Biochemist: Our target is a pyridoxamine 5'-phosphate oxidase family protein from Crenobacter sp. SG2303, possibly one domain of it, and the binder is a nanobody.

The target sequence: MTTQELYEFIDRHDHAVLASVTPLHTPEAALVGIAVTPELELVFDTSKNSRKYPNIRQNDQVALVIGWVNETTVQYEGEVWEPSAEMVGRYKDVYFAKFPNGRKRESWPDIAYLVVTPKWIRYSDFNHDPAQIVELRLGK

The starting binder: EVQLQASGGGLVQAGGSLRLSCAASRSLSEIFYTGWYRQAPGKQRELVASIFNTGRTNYPDSVKGRFAISRDNAENTVYLQMNSLKPEDTAVYYCNTIDLDLQEFWGQGTQVTVSS

Backbone model:
Amino acid sequence: MTTQELYEFIDRHDHAVLASVTPLHTPEAALVGIAVTPELELVFDTSKNSRKYPNIRQNDQVALVIGWVNETTVQYEGEVWEPSAEMVGRYKDVYFAKFPNGRKRESWPDIAYLVVTPKWIRYSDFNHDPAQIVELRLGK
Amino acid sequence: EVQLQASGGGLVQAGGSLRLSCAASRSLSEIFYTGWYRQAPGKQRELVASIFNTGRTNYPDSVKGRFAISRDNAENTVYLQMNSLKPEDTAVYYCNTIDLDLQEFWGQGTQVTVSS
């Protein structure tokens, strides 16, 4: 599997399940629309009133599952950050290229655009025996 | 397959600078990602700088503004410039790469010691 093939796998999926951690060290999961950069960063929007937003603000560690059909999946661990005004435009361009209808939410007063920097990624294809596993460490 | 040679460590006074080098045995055009990591005794390894083949860089807050990662394609070398060094930066520093086929390689460590 090449870097381009991994990028294309992630890019083909509109959604991921995102796990975040509360101040009480408990997990919470939510569905998020995702876009991916060539560096395998993820971009999603969320409301500042969502449960995930305060979780991420006090603990930037997140895990995601991307894909669950055809015995193929990506497990993704990373650090969430909110881009500065100078940086956010690049990430908005990536997000809106994938989700043009997401522009309706851009003017919402509580909208946030968040980026996940990958620390660890595993691709698994269970159509093989043994399963095809590819693993990247980008910060662990 | 890819061999990485990390060098440039040493003893330096607090406030000083060092430049670490990670020389690759193959062209950097075949490298997707390079990371510099450090590990102090009894601590977990941590990332201190990374660079992608696109030029995108990342730094943790503990070193942001003090450390700078760069690529030199002519020398097949990735550099870590470390400025304003603190005793807390004392560690063994490692480089790693991920190539375009998602293969991971690690260099041997180089010791950095920052005296107060």
């Amino acid at each position: 599997m090449t870097t381009q093939e991994l990028y294309e796998f992630i890019d083909r999926h509109d959604h991921a399940v995102l796990a975040s951690v509360t101040p009480l060290h408990t997990p919470e999961a939510a569905l998020v629309g995702i876009a991916v950069t060539p560096e395998l960063e993820l971009v999603f929007d969320t409301s500042k009133n969502s449960r995930k937003y305060p979780n991420i603000r006090q603990n930037d560690q997140v895990a995601l599952v991307i894909g669950w059909v055809n015995e193929t999946t990506v497990q993704y661990e990373g650090e969430v950050w909110e881009p500065s005004a100078e940086m956010v435009g690049r990430y908005k361009d990536v997000y809106f290229a994938k989700f043009p209808n997401g522009r309706k939410r851009e003017s919402w007063p509580d909208i946030a655009y968040l980026v996940v920097t990958p620390k660890w990624i595993r691709y698994s294809d269970f159509n093989h025996d043994p399963a095809q596993i590819v693993e990247l460490r980008l910060g662990k | 397959e890819v061999q990485l040679q990390a060098s440039g460590g040493g003893l330096v006074q607090a406030g000083g600078s060092l430049r670490l080098s990670c020389a690759a045995s193959r062209s950097l055009s075949e490298i997707f990602y390079t990371g510099w990591y450090r590990q102090a005794p009894g601590k977990q390894r941590e990332l201190v700088a990374s660079i992608f083949n696109t030029g995108r860089t990342n730094y943790p807050d503990s070193v942001k503004g003090r450390f700078a990662i760069s690529r030199d394609n002519a020398e097949n070398t990735v550099y870590l410039q470390m400025n304003s060094l603190k005793p807390e930066d004392t560690a063994v520093y490692y480089c790693n790469t991920i190539d375009l086929d998602l293969q991971e390689f690690w260099g041997q460590g180089t010791q950095v010691t920052v005296s107060s």

Where do they meet?

Structural biologist: Mainly at the target's two ends and around its E39, L40 and E41. All structures and outcomes here are computed, not measured. Numbering is sequential along each chain, not an antibody scheme, and substitutions are always in the binder.

Biochemist: R56 in CDR2 rests on target E39, salt-bridges E41, hydrogen-bonds Y91 and lies near the like-charged R90. Explain what R56L does to binding.

Structural biologist: It greatly impairs predicted binding. The nanobody docks differently, with L56 making no stable contact. Losing arginine's polar links probably matters in this background.

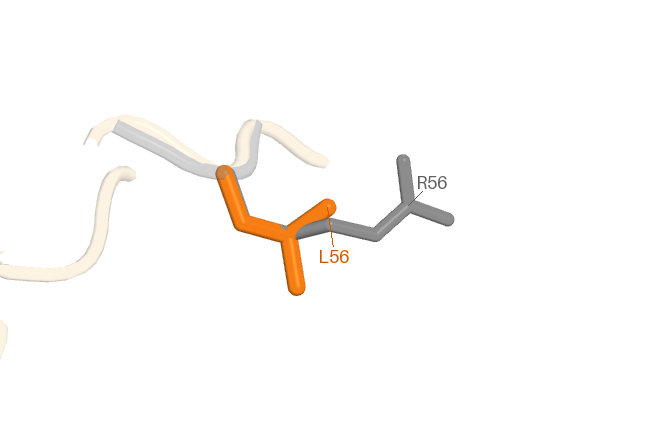
R56L with the old binder laid onto the new pose, old side chain gray and new orange; target residues, blue in close-ups, are too distant to appear. The close-ups each come from a single predicted structure, whose polar contacts are dashed; a bond that most other predictions lack is treated as absent in the text.

Biochemist: In CDR3, D101 grazes target M1 and T2, while L102 nestles against M1, T2, T3, L6, V134 and L136. Suppose R56A, D101S and L102Y were present. Would this be a poorer binder?

Structural biologist: Yes, a far poorer one in the prediction, with no reliable pose. Alanine cannot keep the salt bridge, and tyrosine may crowd a largely nonpolar pocket, but their effects cannot be separated.

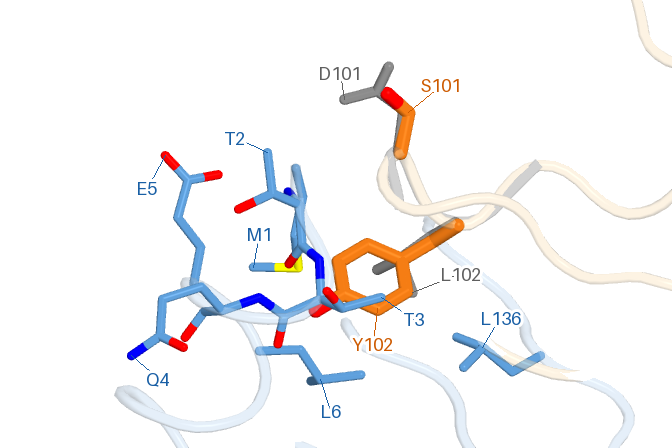
L102Y and D101S laid onto the earlier pose, with target M1 through L6 and L136.

Biochemist: E104 in CDR3 only brushes target R137. Claim: the E104D mutant and the running best bind about equally. True or false?

Structural biologist: False; the mutant is predicted to bind much worse and cannot be placed with confidence. Aspartate keeps the charge and is just one carbon shorter, so that faint contact doesn't explain the drop.

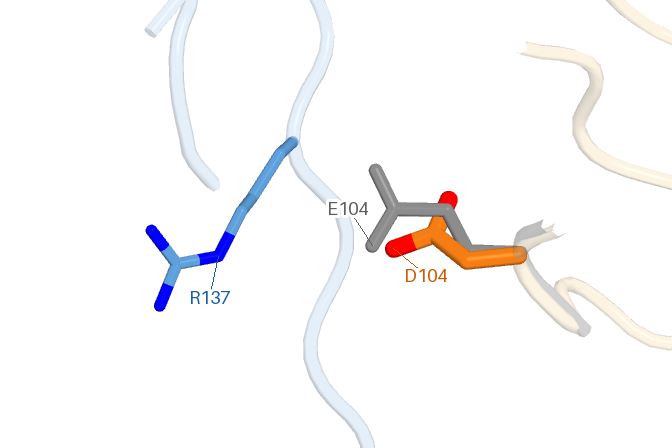
E104D laid onto the earlier pose, beside target R137.

Biochemist: F32 in CDR1 lies against target T3, E39 and L40, and F52 in CDR2 against E39. Does combining F32Q, F52R and D101Y reduce affinity?

Structural biologist: Yes, predicted affinity drops steeply, and no convincing complex emerges. Trading two aromatic rings for flexible polar chains plausibly costs packing, even with arginine near a glutamate, though D101Y could contribute.

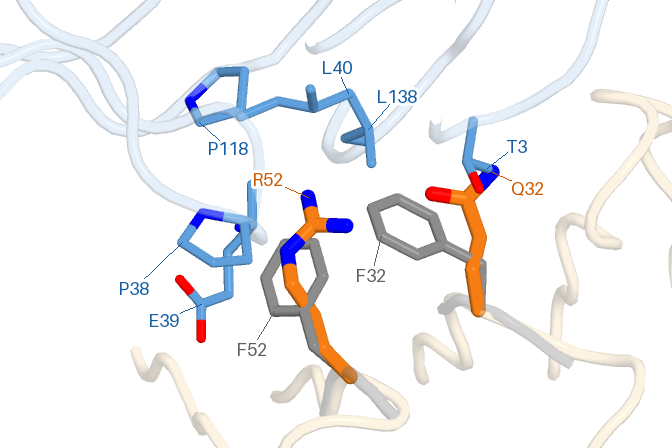
F32Q and F52R on the earlier pose, with target T3, E39, L40 and L138.

Biochemist: T54 in CDR2 touches and hydrogen-bonds target E39. If we make T54N, D101L and L102F, do we lose affinity?

Structural biologist: Yes, computed affinity falls a long way, and the pose is uncertain. Asparagine may misplace the hydrogen bond, or a ring may fit poorly at 102; neither is tested alone.

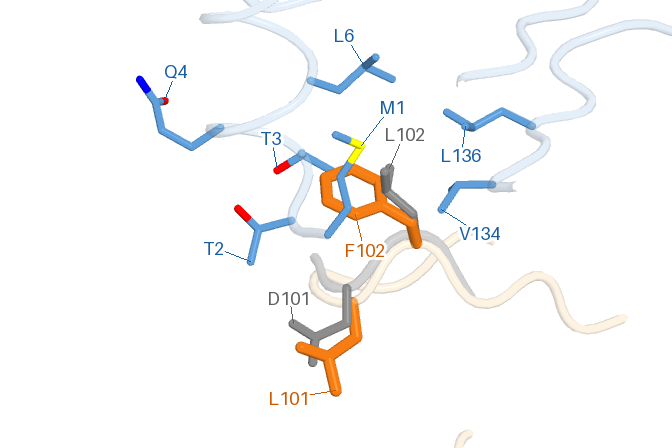
L102F and D101L on the earlier pose, with target M1, T3, L6, V134 and L136.

Biochemist: The binder's F52, T54 and R56 all meet target E39. Tell me if F52G with T54S and R56Y compromises binding.

Structural biologist: Yes, modelled binding is severely compromised, without a dependable pose. Together they remove a ring, a methyl group and a positive charge, probably undoing CDR2's fit around that glutamate.

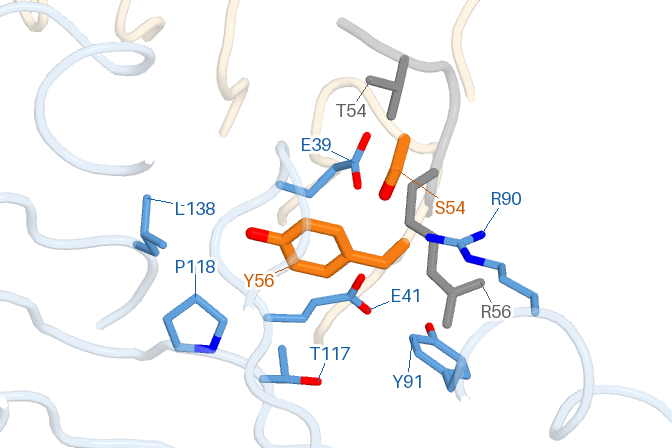
R56Y and T54S near target E39, E41, R90 and Y91.

Biochemist: Y33 in CDR1 leans on target L138 and hydrogen-bonds its backbone. L100 in CDR3 pairs backbone to backbone with target T3. Explain what Y33E, L100F and E104S do together.

Structural biologist: They badly impair predicted binding, leaving no trustworthy pose. Glutamate seems a poor replacement for a ring lying against leucine, though the other substitutions may share the blame.

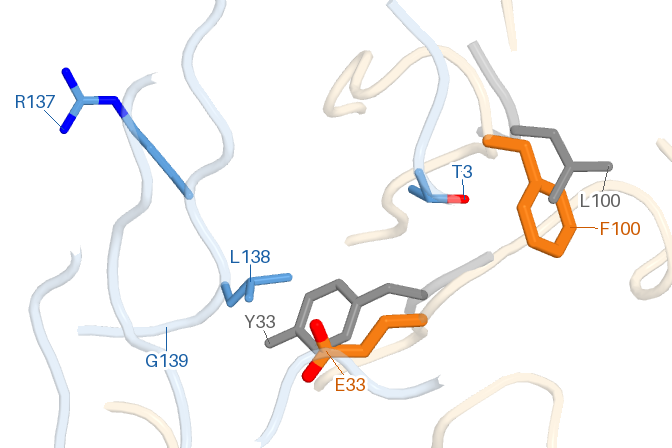
Y33E and L100F with target T3, R137, L138 and G139.

Biochemist: Suppose F32M, F52Y and L100H were present, changing residues that meet target T3, E39 and L40. Would the binder be poorer?

Structural biologist: Yes, it is expected to be far poorer, and its placement is unresolved. Methionine lacks a flat face, while tyrosine and histidine add polar groups; any of these might disturb the fit.

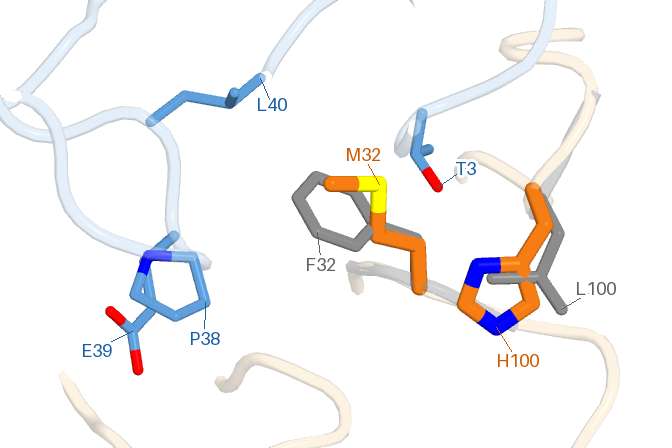
F32M and L100H on the earlier pose, with target T3, P38, E39 and L40.

Biochemist: Claim: F52M, replacing just the ring against target E39, binds about as well as the running best. True or false?

Structural biologist: False; its computed binding is much worse. The nanobody takes another pose, with M52 against target W108. That suggests the ring helps seat CDR2 in a way a flexible hydrophobic chain cannot.

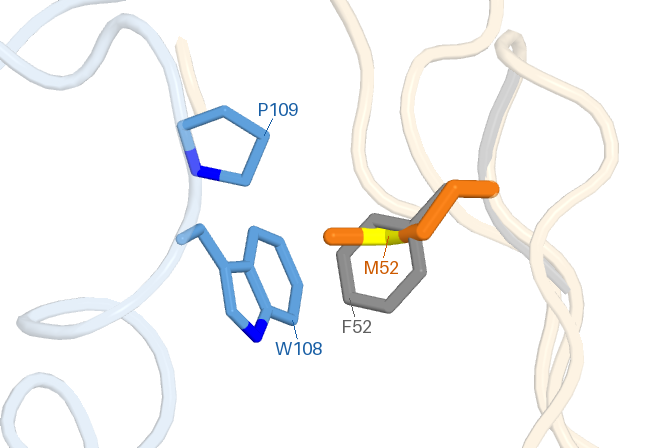
F52M with the old binder laid onto the new pose, near target W108 and P109.

Biochemist: N58 in CDR2 scarcely reaches target T117. Does N58Q reduce affinity?

Structural biologist: No, predicted affinity stays about level. Q58 skims target E41 and T117, and the binder's I98 loses its contact with target L136. Position 58 seems peripheral enough to take a longer amide. The starting design remains the running best.

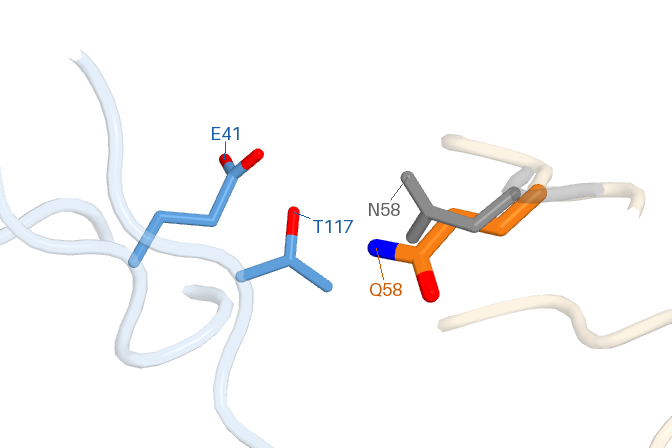
N58Q beside target E41 and T117.

Biochemist: Return to F32 on target T3, E39 and L40, L102 in its pocket, and E104 near target R137. If we make F32Y, L102I and E104Q, do we lose affinity?

Structural biologist: No, we gain predicted affinity, and this mutant becomes the running best. Y32 keeps target T3 and L40 and trades E39 packing for a hydrogen bond to the P38 backbone. I102 retains leucine's partners, and Q104 hydrogen-bonds the backbone of target R137. The new bonds or isoleucine's shape may help, but nothing here isolates one.

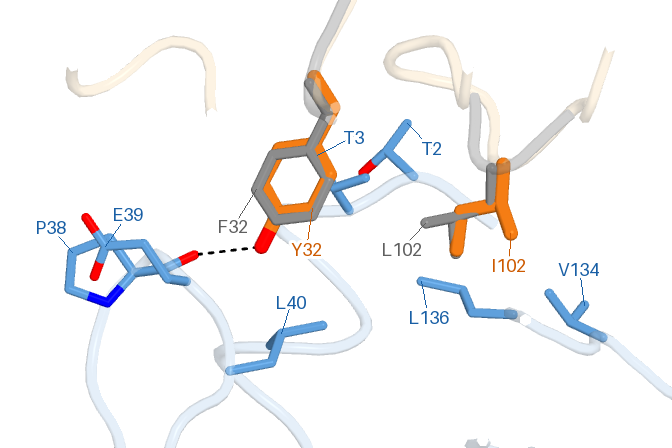
L102I and F32Y with target T3, P38, L40, V134 and L136.

Biochemist: Tell me if Y32A, removing the side chain that now meets target T3, P38 and L40, compromises binding.

Structural biologist: Yes, predicted binding suffers heavily, and no credible pose remains. A methyl group presumably cannot span the surface that either aromatic ring covers.

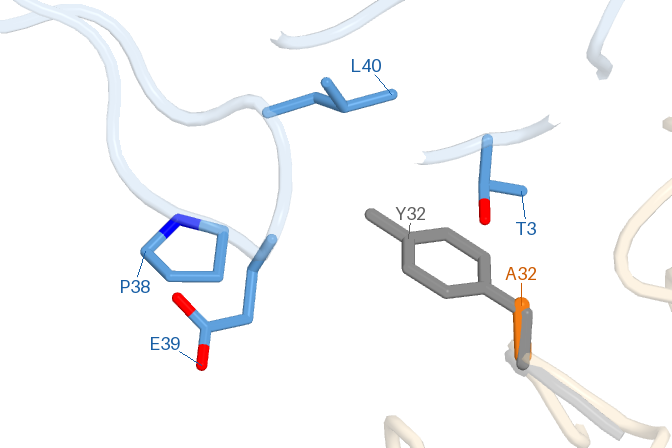
Y32A on the earlier pose, with target T3, P38, E39 and L40.

Biochemist: Q104 bonds to the backbone of target R137. Explain what the reversal Q104E does.

Structural biologist: It leaves computed binding roughly unchanged, although the pose differs and E104 has no lasting contact. That cautions against crediting glutamine's hydrogen bond for the earlier gain. The running best keeps Q104.

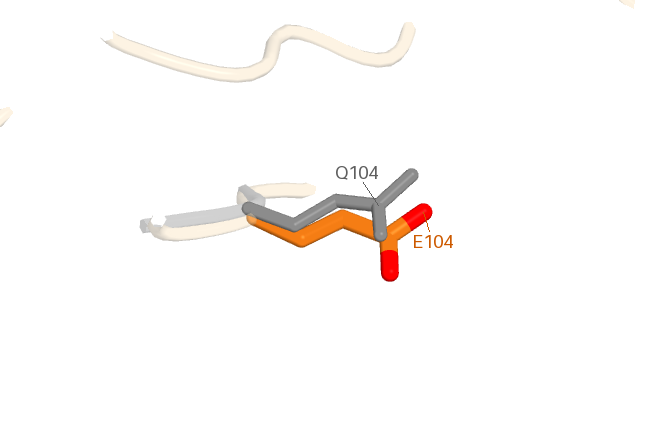
Q104E with the old binder laid onto the new pose and no target residue close enough to draw.

Biochemist: In CDR3, I98 contacts target L136 and L138, D99 grazes T3, and I102 sits between the target's two ends. Suppose I98M, D99E and I102V were present. Would binding be poorer?

Structural biologist: Yes, far poorer by prediction, with no settled pose. Valine may underfill the pocket and methionine may fit less snugly, while D99E's share is unknown.

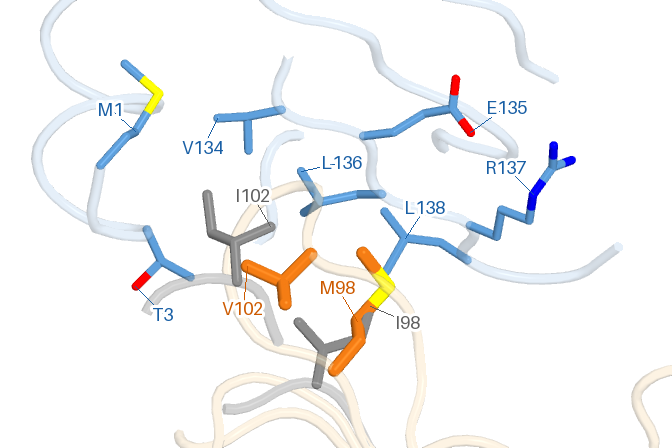
I102V and I98M on the earlier pose, with target M1, T3 and V134 through L138.

Biochemist: R56 still engages target E39, E41 and Y91. Claim: the R56F mutant and the running best bind about equally. True or false?

Structural biologist: False; the mutant is modelled as binding much worse. F56 lies against target E39 and R90, without arginine's polar links. The pose shifts, parting the binder's Y32, L47 and I102 from target L40, G139 and M1, respectively. Accommodating the rigid ring may pull the interface out of register.

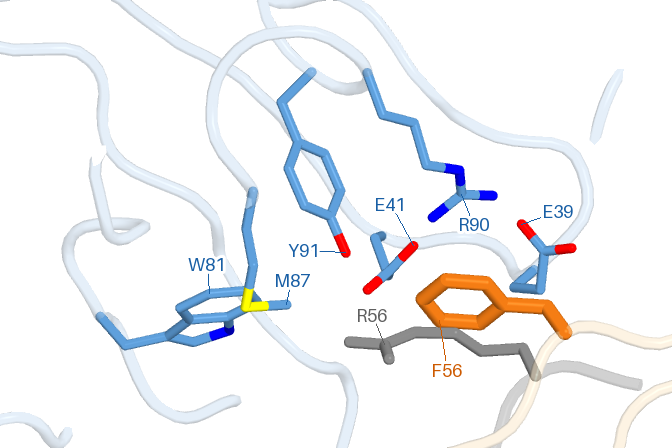
R56F among target E39, E41, R90 and Y91.

Biochemist: Y32 bonds to target P38, R56 pairs with target E41, and N96 in CDR3 brushes target R137. Does combining Y32F, R56L and N96G reduce affinity?

Structural biologist: No, it raises predicted affinity, giving a new running best. F32 resumes its original contacts, L56 rests on target E39, and G96 makes no persistent contact. Framework Y37 leaves target G139 to hydrogen-bond the L138 backbone and touch K140, while the binder's F52 gains packing against L138.

R56L does badly alone in the starting design, so context evidently matters. Perhaps glycine lets the target's tail settle differently, making the salt bridge dispensable, but N96G is never tested alone.

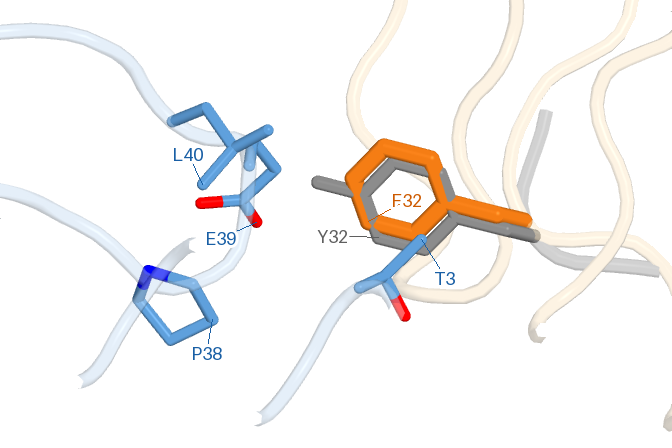
Y32F with target T3, P38, E39 and L40.

Biochemist: D99 makes only glancing contact with target T3. If we make D99T, do we lose affinity?

Structural biologist: No, computed affinity improves, and the substitution is carried forward. T99 also just grazes T3, so contacts don't explain the gain. Removing a charge or adding a branched side chain might favor CDR3's bound shape.

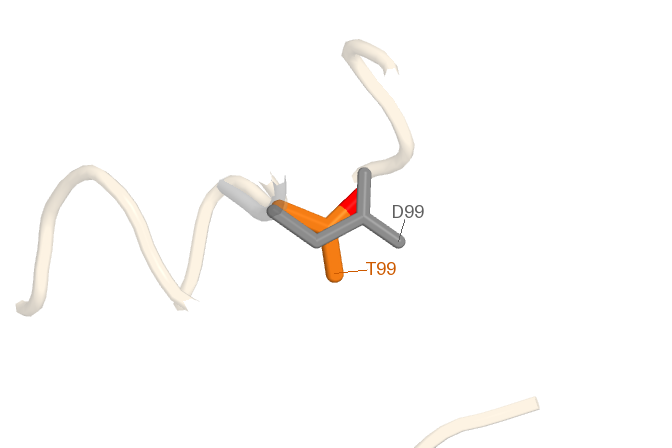
D99T, with no target residue near enough to show.

Biochemist: Which design is best overall?

Structural biologist: That last mutant, carrying R56L, N96G, D99T, L102I and E104Q. It is predicted to bind far better than the start, with a confidently modelled interface.

Its sequence: EVQLQASGGGLVQAGGSLRLSCAASRSLSEIFYTGWYRQAPGKQRELVASIFNTGLTNYPDSVKGRFAISRDNAENTVYLQMNSLKPEDTAVYYCGTITLDIQQFWGQGTQVTVSS

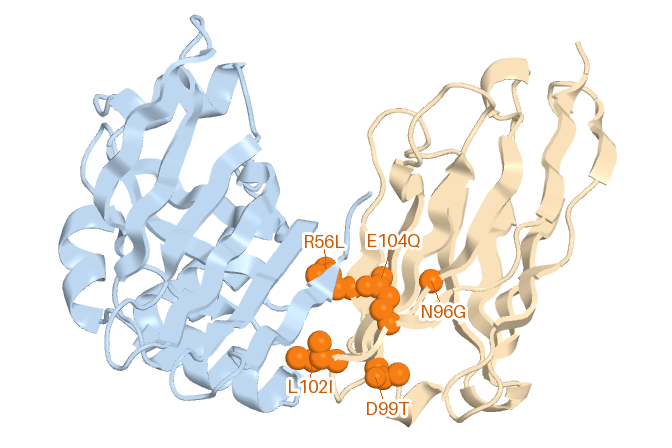
The final complex, target pale blue and binder pale orange, with side chains that differ from the start as orange spheres.

Biochemist: What does this target want from a binder?

Structural biologist: The predictions favor close packing supported by hydrogen bonds to the target's backbone. That means phenylalanine or tyrosine at 32 against target T3 and L40, and phenylalanine at 52 against E39 and L138. The best design also has branched aliphatic chains in CDR3: I98 on target L136 and L138, and I102 between the target's ends.

For hydrogen bonds, it uses Y33 and Y37 to the backbone of target L138, the L100 backbone to target T3, and the small polar T54 to target E39. Position 104 takes glutamine or glutamate. Position 56 takes arginine, or leucine in the later background with G96.

The predictions argue against alanine at 32, methionine at 52, phenylalanine at 56 and aspartate at 104. Rings at 102 are suspect too, although they appear only alongside other substitutions.